The target was a cyclic nucleotide-binding domain-containing protein from Actinomycetota, possibly a single domain of it.

Target sequence: MTTATLHDSVAAHRFVDGLTPAHIDVLVGMARFGEYPAGTWVALRGDAADTFHLVLEGRFAIEVAAAGRDPLVVATVHPGEVLGWSWMLAPHVWHFDVLTLDHTRTIAIDGAALRAACRGDHDLGYEVSHRLARVIASRLEGTRLQLMDVYGQPR

Starting minibinder sequence: SNNGILKDRIDRLVERLREEIAKSGDPERIMHMRKAIRWLQKNRADYDDDDPDDYETLELIEAAFL

Folding the sequences together gives this model.
């Protein structure tokens, strides 16, 4: 297939493995293709986190940036992975700067729409939340869940 | 202005990152943690106990790896 439809691209991404066709259609209805040249800032820390990305091609760098210092890359997001969980969790802001390392293609899903759909359909809400929890847990070395205690005092 | 609070915190964070590297089996995560250690050591002298952004950068590195 030389050109995949949006539906085909969503249905093939492993984030949606095991979702019903009806739930896949819901995701497709709030999605668009995203395409970014290398070196594109797709999110800045503190900005509203309104987009959830399913990565198709290319890579994102997750960066810590400070004035007067070189940025520090702390993680890379690869094809078949996802970018962003802050659209689901209050206060719905990006916690890191996000930059494309190369030409990057994604399925960009409207975060507010997805959050509303999850509230309106608890089966969908369960499936999406559970998959995000797996993504977060896969990055943990057994200590990530204790971050709630560390970050219980807002600035 | 500086009592070395953040410099001490950097030193402890570097040690925690070294411990995490020793037990991690993920080469890419190890690479990023090694780069974080170099970044922290490079910037250590310029950290300012009175700058809230400097506290925040340490919290972000901690959140990313620990």
């Amino acid at each position: 297939m030389t050109t995949a439809t949006l539906h085909d691209s969503v249905a093939a991404h492993r984030f949606v493995d095991g979702l019903t066709p009806a739930h896949i259609d819901v995701l497709v209805g709030m999605a668009r293709f995203g395409e970014y040249p290398a070196g594109t800032w797709v999110a800045l820390r503190g900005d509203a986190a309104d987009t959830f990305h399913l990565v198709l091609e290319g890579r994102f760098a997750i960066e810590v940036a400070a004035a007067g210092r070189d940025p520090l890359v702390v993680a890379t997001v690869h094809p078949g992975e996802v970018l962003g969980w802050s659209w689901m969790l209050a206060p719905h802001v990006w916690h890191f700067d996000v930059l494309t390392l190369d030409h990057t293609r994604t399925i960009a899903i409207d975060g507010a729409a997805l959050r509303a759909a999850c509230r309106g359909d608890h089966d969908l809400g369960y499936e999406v939340s559970h998959r995000l929890a797996r993504v977060i847990a896969s990055r943990l070395e057994g200590t990530r869940l204790q971050l709630m205690d560390v970050y219980g005092q807002p600035r | 202005s500086n009592n070395g609070i953040l410099k001490d915190r950097i030193d402890r964070l570097v040690e925690r990152l070294r411990e995490e590297i020793a037990k991690s089996g993920d080469p890419e995560r190890i690479m990023h943690m090694r780069k974080a250690i170099r970044w922290l050591q490079k910037n250590r002298a310029d950290y300012d106990d009175d700058d809230p952004d400097d506290y925040e950068t340490l919290e972000l590195i901690e959140a990313a790896f620990l």

All structures and outcomes below were computed, and none was measured in a laboratory.

With alanine in place of Lys35, in its second helix, the binder was predicted to grip the target far better. Lysine and alanine alike only grazed target Leu72, so the contacts did not explain the gain. Removing a long, charged side chain beside a hydrophobic one may have helped, as may alanine's preference for helices. This variant became the incumbent, the best design so far and the basis for further changes.

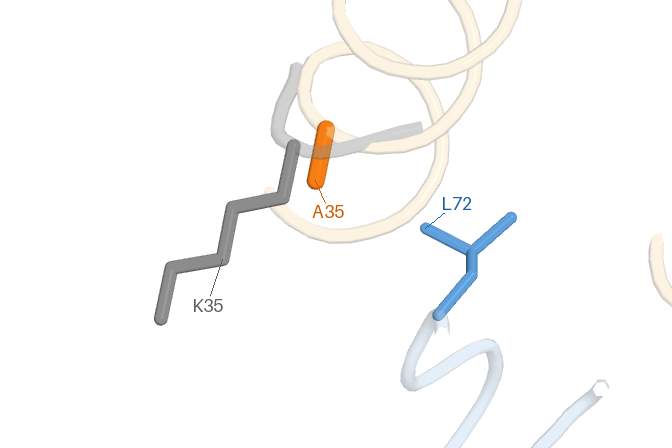
Alanine in place of binder Lys35 beside target Leu72, with the old side chain gray, the new one orange and target residues blue, as in all close-ups. Only one of the repeated predictions is pictured each time, with dashes for its possible hydrogen bonds; only those that persist from model to model count as bonds in the text.

After valine was put in place of Thr57, in the binder's third helix, predicted binding was reduced. Threonine had rested against target Val64, whereas valine lay against target Ala66. The two side chains are similar in shape, but valine has a methyl where threonine has a hydroxyl, and the more hydrophobic residue offered no apparent advantage here. The incumbent kept threonine.

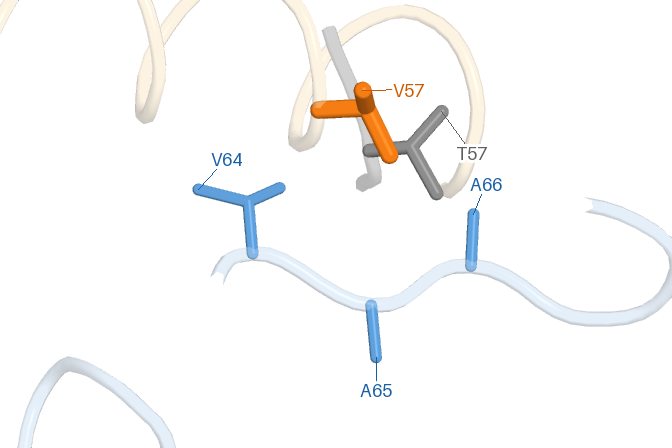
Valine in place of binder Thr57, with target Val64, Ala65 and Ala66.

The expected effect on affinity of glutamate in place of Asp53, also in the third helix, was negligible. Aspartate had made no persistent contact, while the longer glutamate formed a hydrogen bond to the backbone of target Ala67. Such a bond may do little more than replace one to water. The change was not retained.

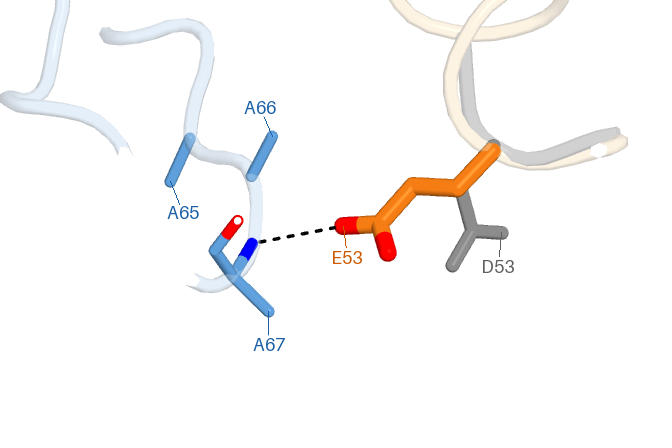
Glutamate in place of binder Asp53, with target Ala65, Ala66 and Ala67.

Glutamine in place of Glu20, in the first helix, was predicted to be neutral for binding. Glutamate had formed a salt bridge with target Arg144, and the uncharged glutamine merely brushed target Gly142. The salt bridge therefore appeared dispensable, and the incumbent stayed as it was.

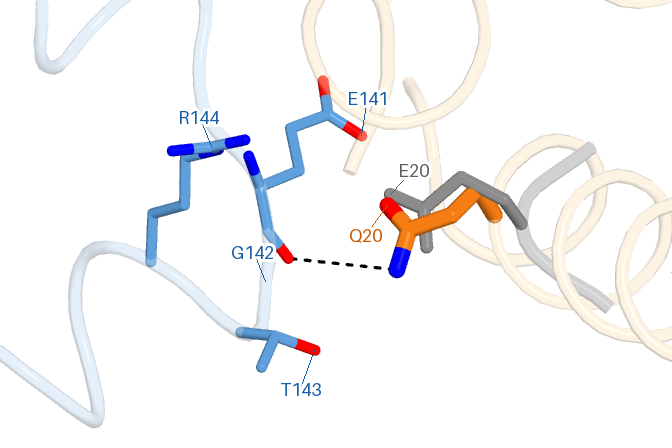
Glutamine in place of binder Glu20, with target Glu141, Gly142, Thr143 and Arg144.

For arginine in place of Lys23, phenylalanine in place of Tyr47 and aspartate in place of Glu59, the prediction was an increase in binding. In the first helix, Lys23 had sat near the like charge of target Arg144, whereas Arg23 lay against target Gln146 and hydrogen-bonded to it through a backbone atom. Either aromatic ring at loop position 47 rested on target Arg69, and neither acid at position 59 engaged the target. Binder Thr57 no longer packed against target Val64, so that contact was evidently not essential. Relief of charge repulsion was a plausible benefit, but no change was tested alone. All three entered the incumbent.

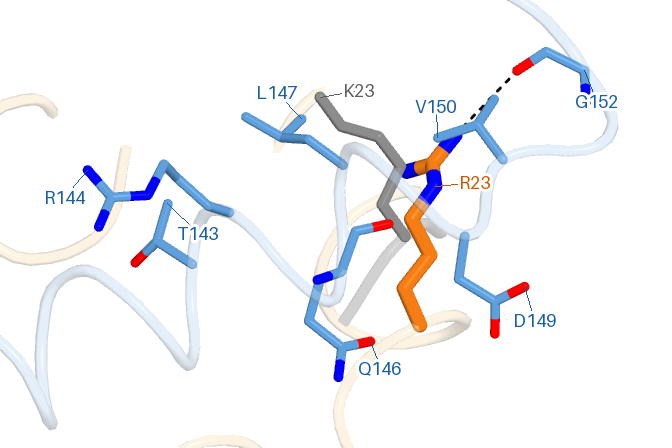
Arginine in place of binder Lys23, with target residues including Thr143, Arg144 and Gln146.

With tryptophan in place of both Ala35 and Ala36, and glutamate in place of Asn43, computed affinity fell sharply. The variant could not be placed on the target with confidence, so its contacts were unknown. In the incumbent's second helix, Ala35 skimmed target Leu72, Ala36 sat against it, and Asn43 met target Arg69. Bulky indole rings probably did not fit where methyl groups had been, although the glutamate could also have contributed. The variant was discarded.

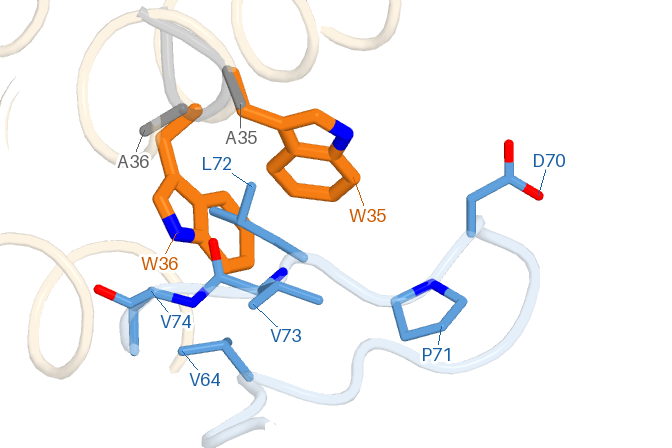
Tryptophans in place of binder Ala35 and Ala36, laid onto the earlier design's pose, with target residues including Leu72, Val73 and Val74.

With serine in place of Gly25, arginine in place of His32 and phenylalanine in place of Leu60, the modelled grip on the target was far worse. Loop position 25 stayed clear of the target. His32, in the second helix, had lain along target Val73, Val74 and Ala75 and hydrogen-bonded to target Thr76; arginine kept only the valines. In the third helix, Phe60 retained target Arg45 and Phe96 but lost Leu60's contact with target Val64. The binder shifted, separating its Glu28, Arg29 and Ala64 from target His78, Thr143 and Phe96, respectively. Either larger side chain might have disturbed the fit, and the incumbent stood.

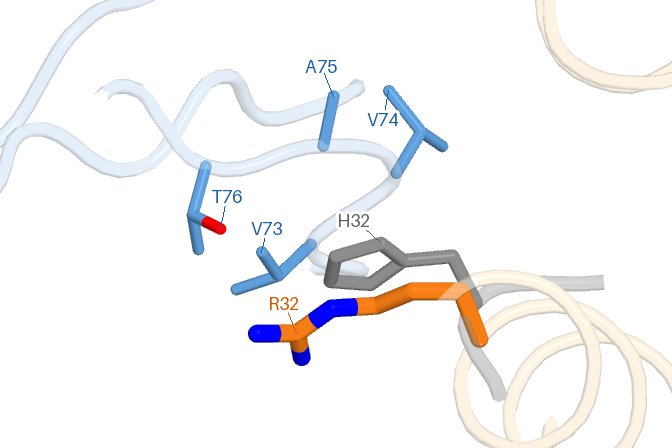
Arginine in place of binder His32, with target Val73, Val74, Ala75 and Thr76.

After tyrosine was put in place of both Glu19 and Ala22, and histidine in place of Gly25, predicted binding was reduced. These positions, in the first helix and the following loop, had no lasting target contact before or after. The hydrogen bond from binder Arg29 to target Thr143 disappeared, which suggested an indirect effect, perhaps through the loop losing its flexible glycine. None of the changes was kept.

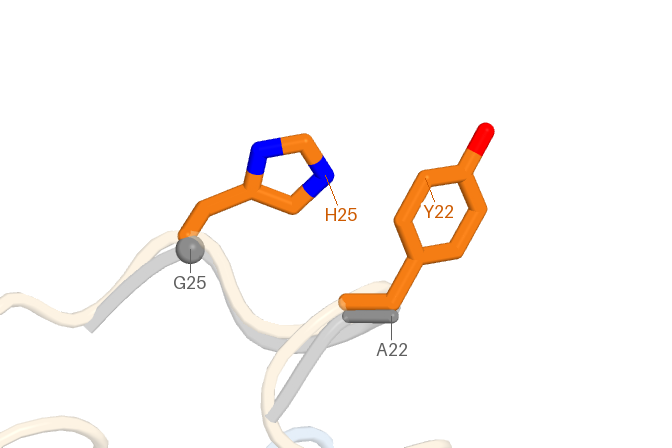
Histidine in place of binder Gly25 and tyrosine in place of binder Ala22, with no target residue near enough to be drawn.

The expected effect on affinity of methionine in place of His32, lysine in place of Thr57 and tyrosine in place of Ala64 was strongly detrimental. Met32 touched only target Val74 and could not reproduce histidine's hydrogen bond to target Thr76. Lys57 reached target Ala65 and the backbone of target Ala66, while Tyr64, in the third helix, added target Val64 to alanine's partners, Val74 and Phe96. The binder moved, with Trp39 leaving target Arg69 for target Ala65, and Lys42 and Asn43 making new contacts with target Asp70. Binder Glu28 and Arg29 again lost target His78 and Thr143. The new contacts apparently did not compensate for the displacement, and the variant was dropped.

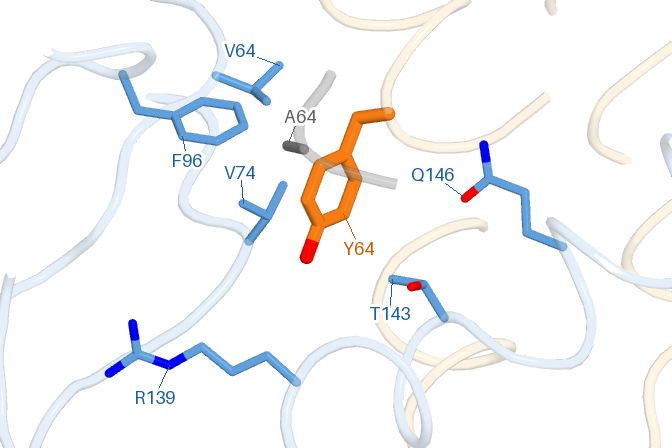
Tyrosine in place of binder Ala64, with target residues including Val64, Val74 and Phe96.

Arginine in place of Glu19, glutamine in place of Glu20 and asparagine in place of Asp26 were together predicted to favor binding. Position 19 remained out of contact, and Gln20 grazed target Thr143 and Gln146 just as glutamate did in the incumbent. Asn26, in the loop, came lightly against target Glu141, while binder His32 lost its packing with target Val73. These small differences did not account for the gain. Removing acidic side chains may have eased repulsion from target Glu141, although Gln20 alone had been neutral in an earlier background. The variant became the incumbent.

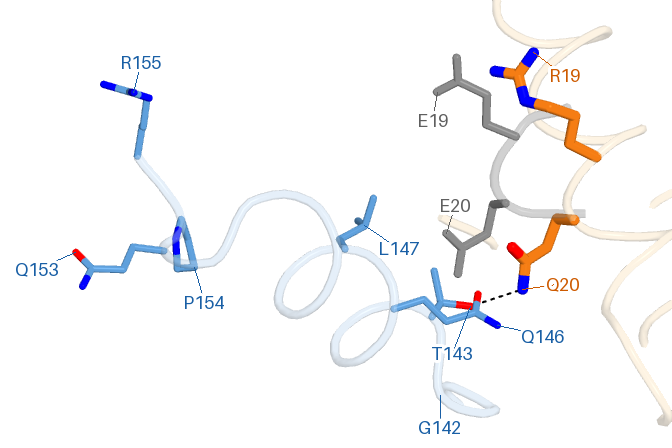
Glutamine in place of binder Glu20 and arginine in place of binder Glu19, with target residues including Gly142, Thr143 and Gln146.

For arginine in place of Trp39, threonine in place of Lys42 and asparagine in place of Asp54, the prediction was a large decrease in binding. No reliable arrangement of the complex emerged. In the incumbent's second helix, Trp39 lay against target Ala66, Arg69 and Leu72 and hydrogen-bonded to the backbone of target Asp70. Binder Lys42 formed a salt bridge with target Asp70, and Asp54, in the third helix, formed another with target Arg69. The changes removed the indole and both complementary charges at once, so their shares in the loss could not be separated. The incumbent was retained.

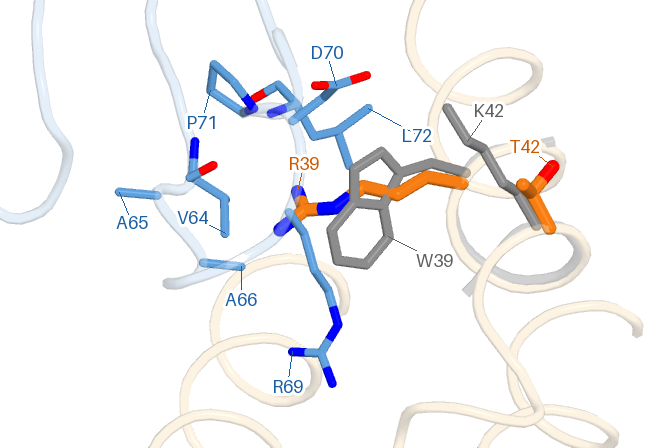
Arginine in place of binder Trp39 and threonine in place of binder Lys42, laid onto the earlier design's pose, with target residues including Arg69, Asp70 and Leu72.

With valine in place of Ala35, leucine in place of Trp39 and glutamate in place of Leu60, computed affinity dropped steeply. The binder's position was again too uncertain to assign contacts. Leucine lacks tryptophan's broad face and hydrogen-bond donor, and glutamate brought a charge to the position where Leu60 had nestled among target Arg45, Val64 and Phe96. Valine, beside target Leu72, also suits a helix less well than alanine. Any of these could have mattered, and none was carried forward.

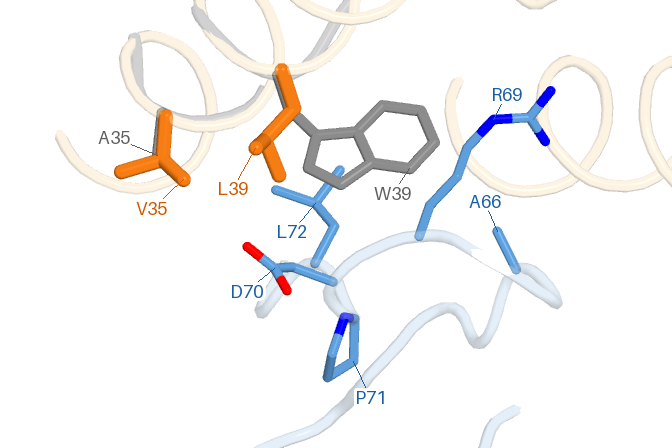
Leucine in place of binder Trp39 and valine in place of binder Ala35, laid onto the earlier design's pose, with target residues including Ala66, Arg69 and Leu72.

With leucine in place of His32, tryptophan in place of Asn43 and leucine in place of Ala64, the binder was predicted to hold the target far less well. The complex had no dependable geometry. Leucine could not supply the hydrogen bond from His32 to target Thr76, and the other changes added bulk where Asn43 had met target Arg69 and Ala64 had met target Val74 and Phe96. Lost polar pairing and crowding were both possible causes. The incumbent was unchanged.

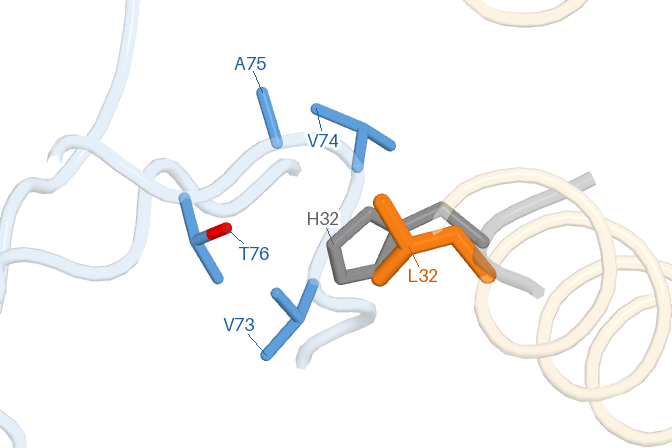
Leucine in place of binder His32, with target Val73, Val74, Ala75 and Thr76.

After histidine was put in place of Asn26, valine in place of Glu56 and glutamate in place of Ala63, predicted binding was essentially unchanged. His26 lost asparagine's light touch on target Glu141. In the third helix, Val56 gave up glutamate's salt bridge and packing with target Arg45, while Glu63 hydrogen-bonded to target His95 and pressed against target Phe96, which alanine had only skimmed. Gains and losses may have cancelled, or each may have been minor. The variant was not adopted.

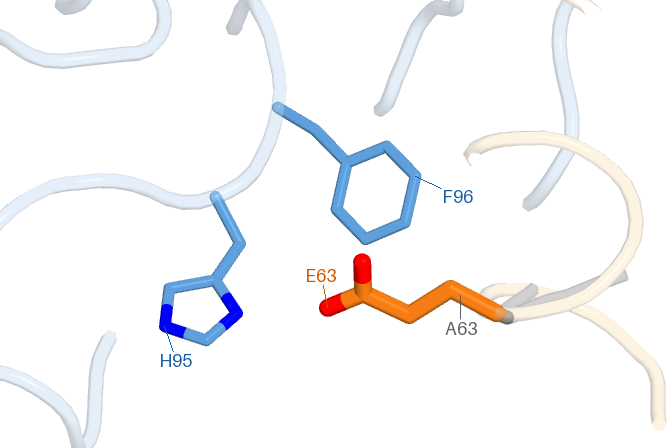
Glutamate in place of binder Ala63, with target His95 and Phe96.

The expected effect on affinity of glutamate in place of Asp54, asparagine in place of Glu56 and valine in place of Phe65, all in the third helix, was highly detrimental. Glu54 preserved the salt bridge with target Arg69, Asn56 lost the one with target Arg45, and Val65 still met target Val74. The binder nevertheless shifted, and its Ala36 came away from target Leu72. Since the Arg45 bridge had been lost in the previous variant without net harm, the smaller side chain at position 65 was a reasonable but unproven suspect. The incumbent stood.

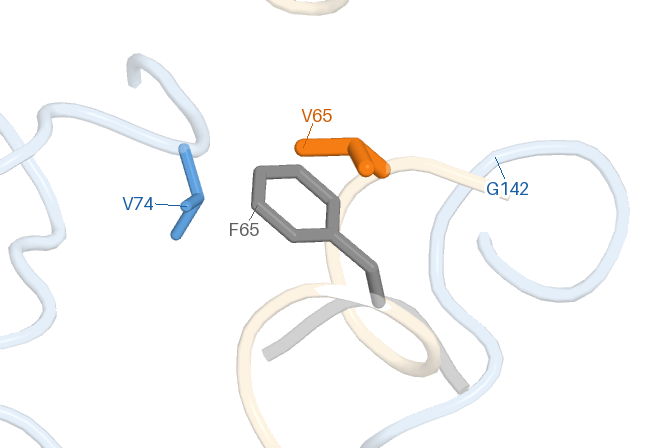
Valine in place of binder Phe65, with target Val74 and Gly142.

Glutamine in place of Glu28, phenylalanine in place of His32 and leucine in place of Ala64 were predicted to be very unfavorable for binding. Glu28, in the second helix, had packed against and hydrogen-bonded to target His78, whereas glutamine only brushed target Thr76. Phe32 covered target Val73, Val74 and Ala75 but made no hydrogen bond to Thr76. Leu64 kept alanine's partners, yet the binder was displaced. Hydrophobic bulk seemed a poor substitute for these polar contacts, and the variant was set aside.

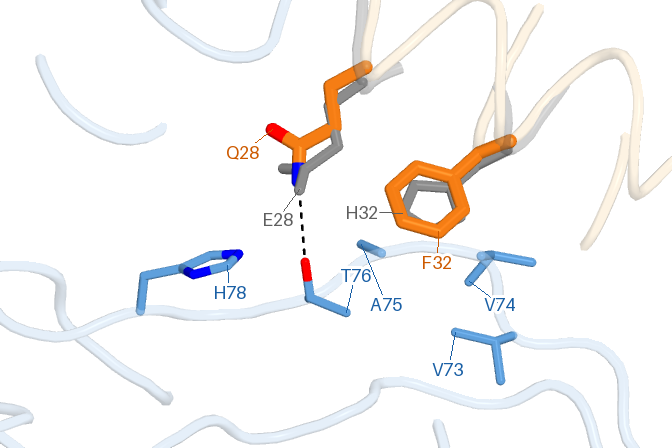
Phenylalanine in place of binder His32 and glutamine in place of binder Glu28, with target Val73 through Thr76 and His78.

For serine in place of Asn26, glycine in place of His32 and isoleucine in place of Leu60, the prediction was a large decrease in binding. Neither Ser26 nor Gly32 held any steady contact, and glycine may also have loosened the second helix. Ile60, which branches closer to the backbone than leucine, kept target Val64 but lost target Arg45 and Phe96. The binder shifted, parting its Glu28 from target His78 and its Ala36 from target Leu72. The changes were not kept.

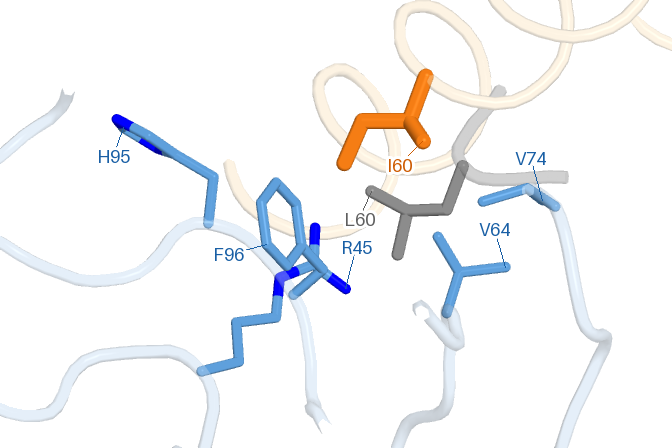
Isoleucine in place of binder Leu60, with target Arg45, Val64, Val74, His95 and Phe96.

The best design overall was the last incumbent, which carried Arg19, Gln20, Arg23, Asn26, Ala35, Phe47 and Asp59. It had a confidently modelled interface and was predicted to bind far better than the starting design.

Final sequence: SNNGILKDRIDRLVERLRRQIARSGNPERIMHMRAAIRWLQKNRADFDDDDPDDYETLDLIEAAFL

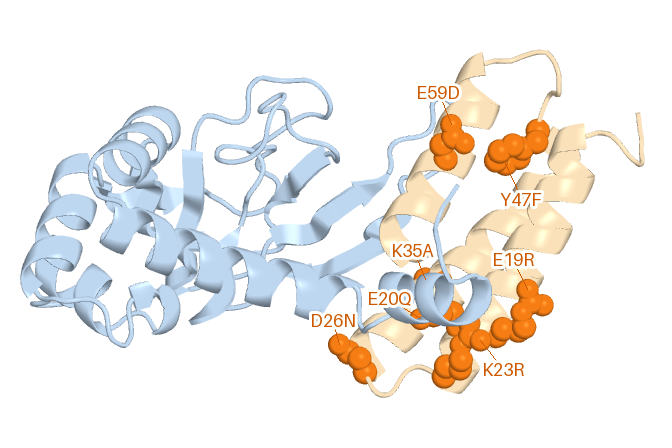
The final complex, with the target pale blue, the binder pale orange and side chains that differ from the start shown as orange spheres.

The predictions favored a binder whose second and third helices covered the hydrophobic surface of target Val64, Leu72, Val74 and Phe96. This surface was met by small alanines at binder positions 36 and 64, aliphatic Leu60 and Ile61, and aromatic Phe65. Alanine at position 35 was the only change shown to help on its own. Around target Arg69 and Asp70, the favored designs kept the large, hydrogen-bonding Trp39, a positive charge at 42, a negative charge at 54, Asn43, Asp46 and an aromatic ring at 47. They also kept His32, which combined packing with a hydrogen bond to target Thr76, and Glu28 against target His78. Near target Glu141, which binder Ser24 and Arg29 contacted in the final design, fewer acidic residues appeared preferable.

The predictions argued against valine at binder position 57, added bulk at 36 or 64, and replacement of His32, Trp39 or Leu60, although all but the first were tested only alongside other changes. An extra hydrogen bond from position 53 or 63 brought no net gain, and every variant that displaced the binder was predicted to bind far worse.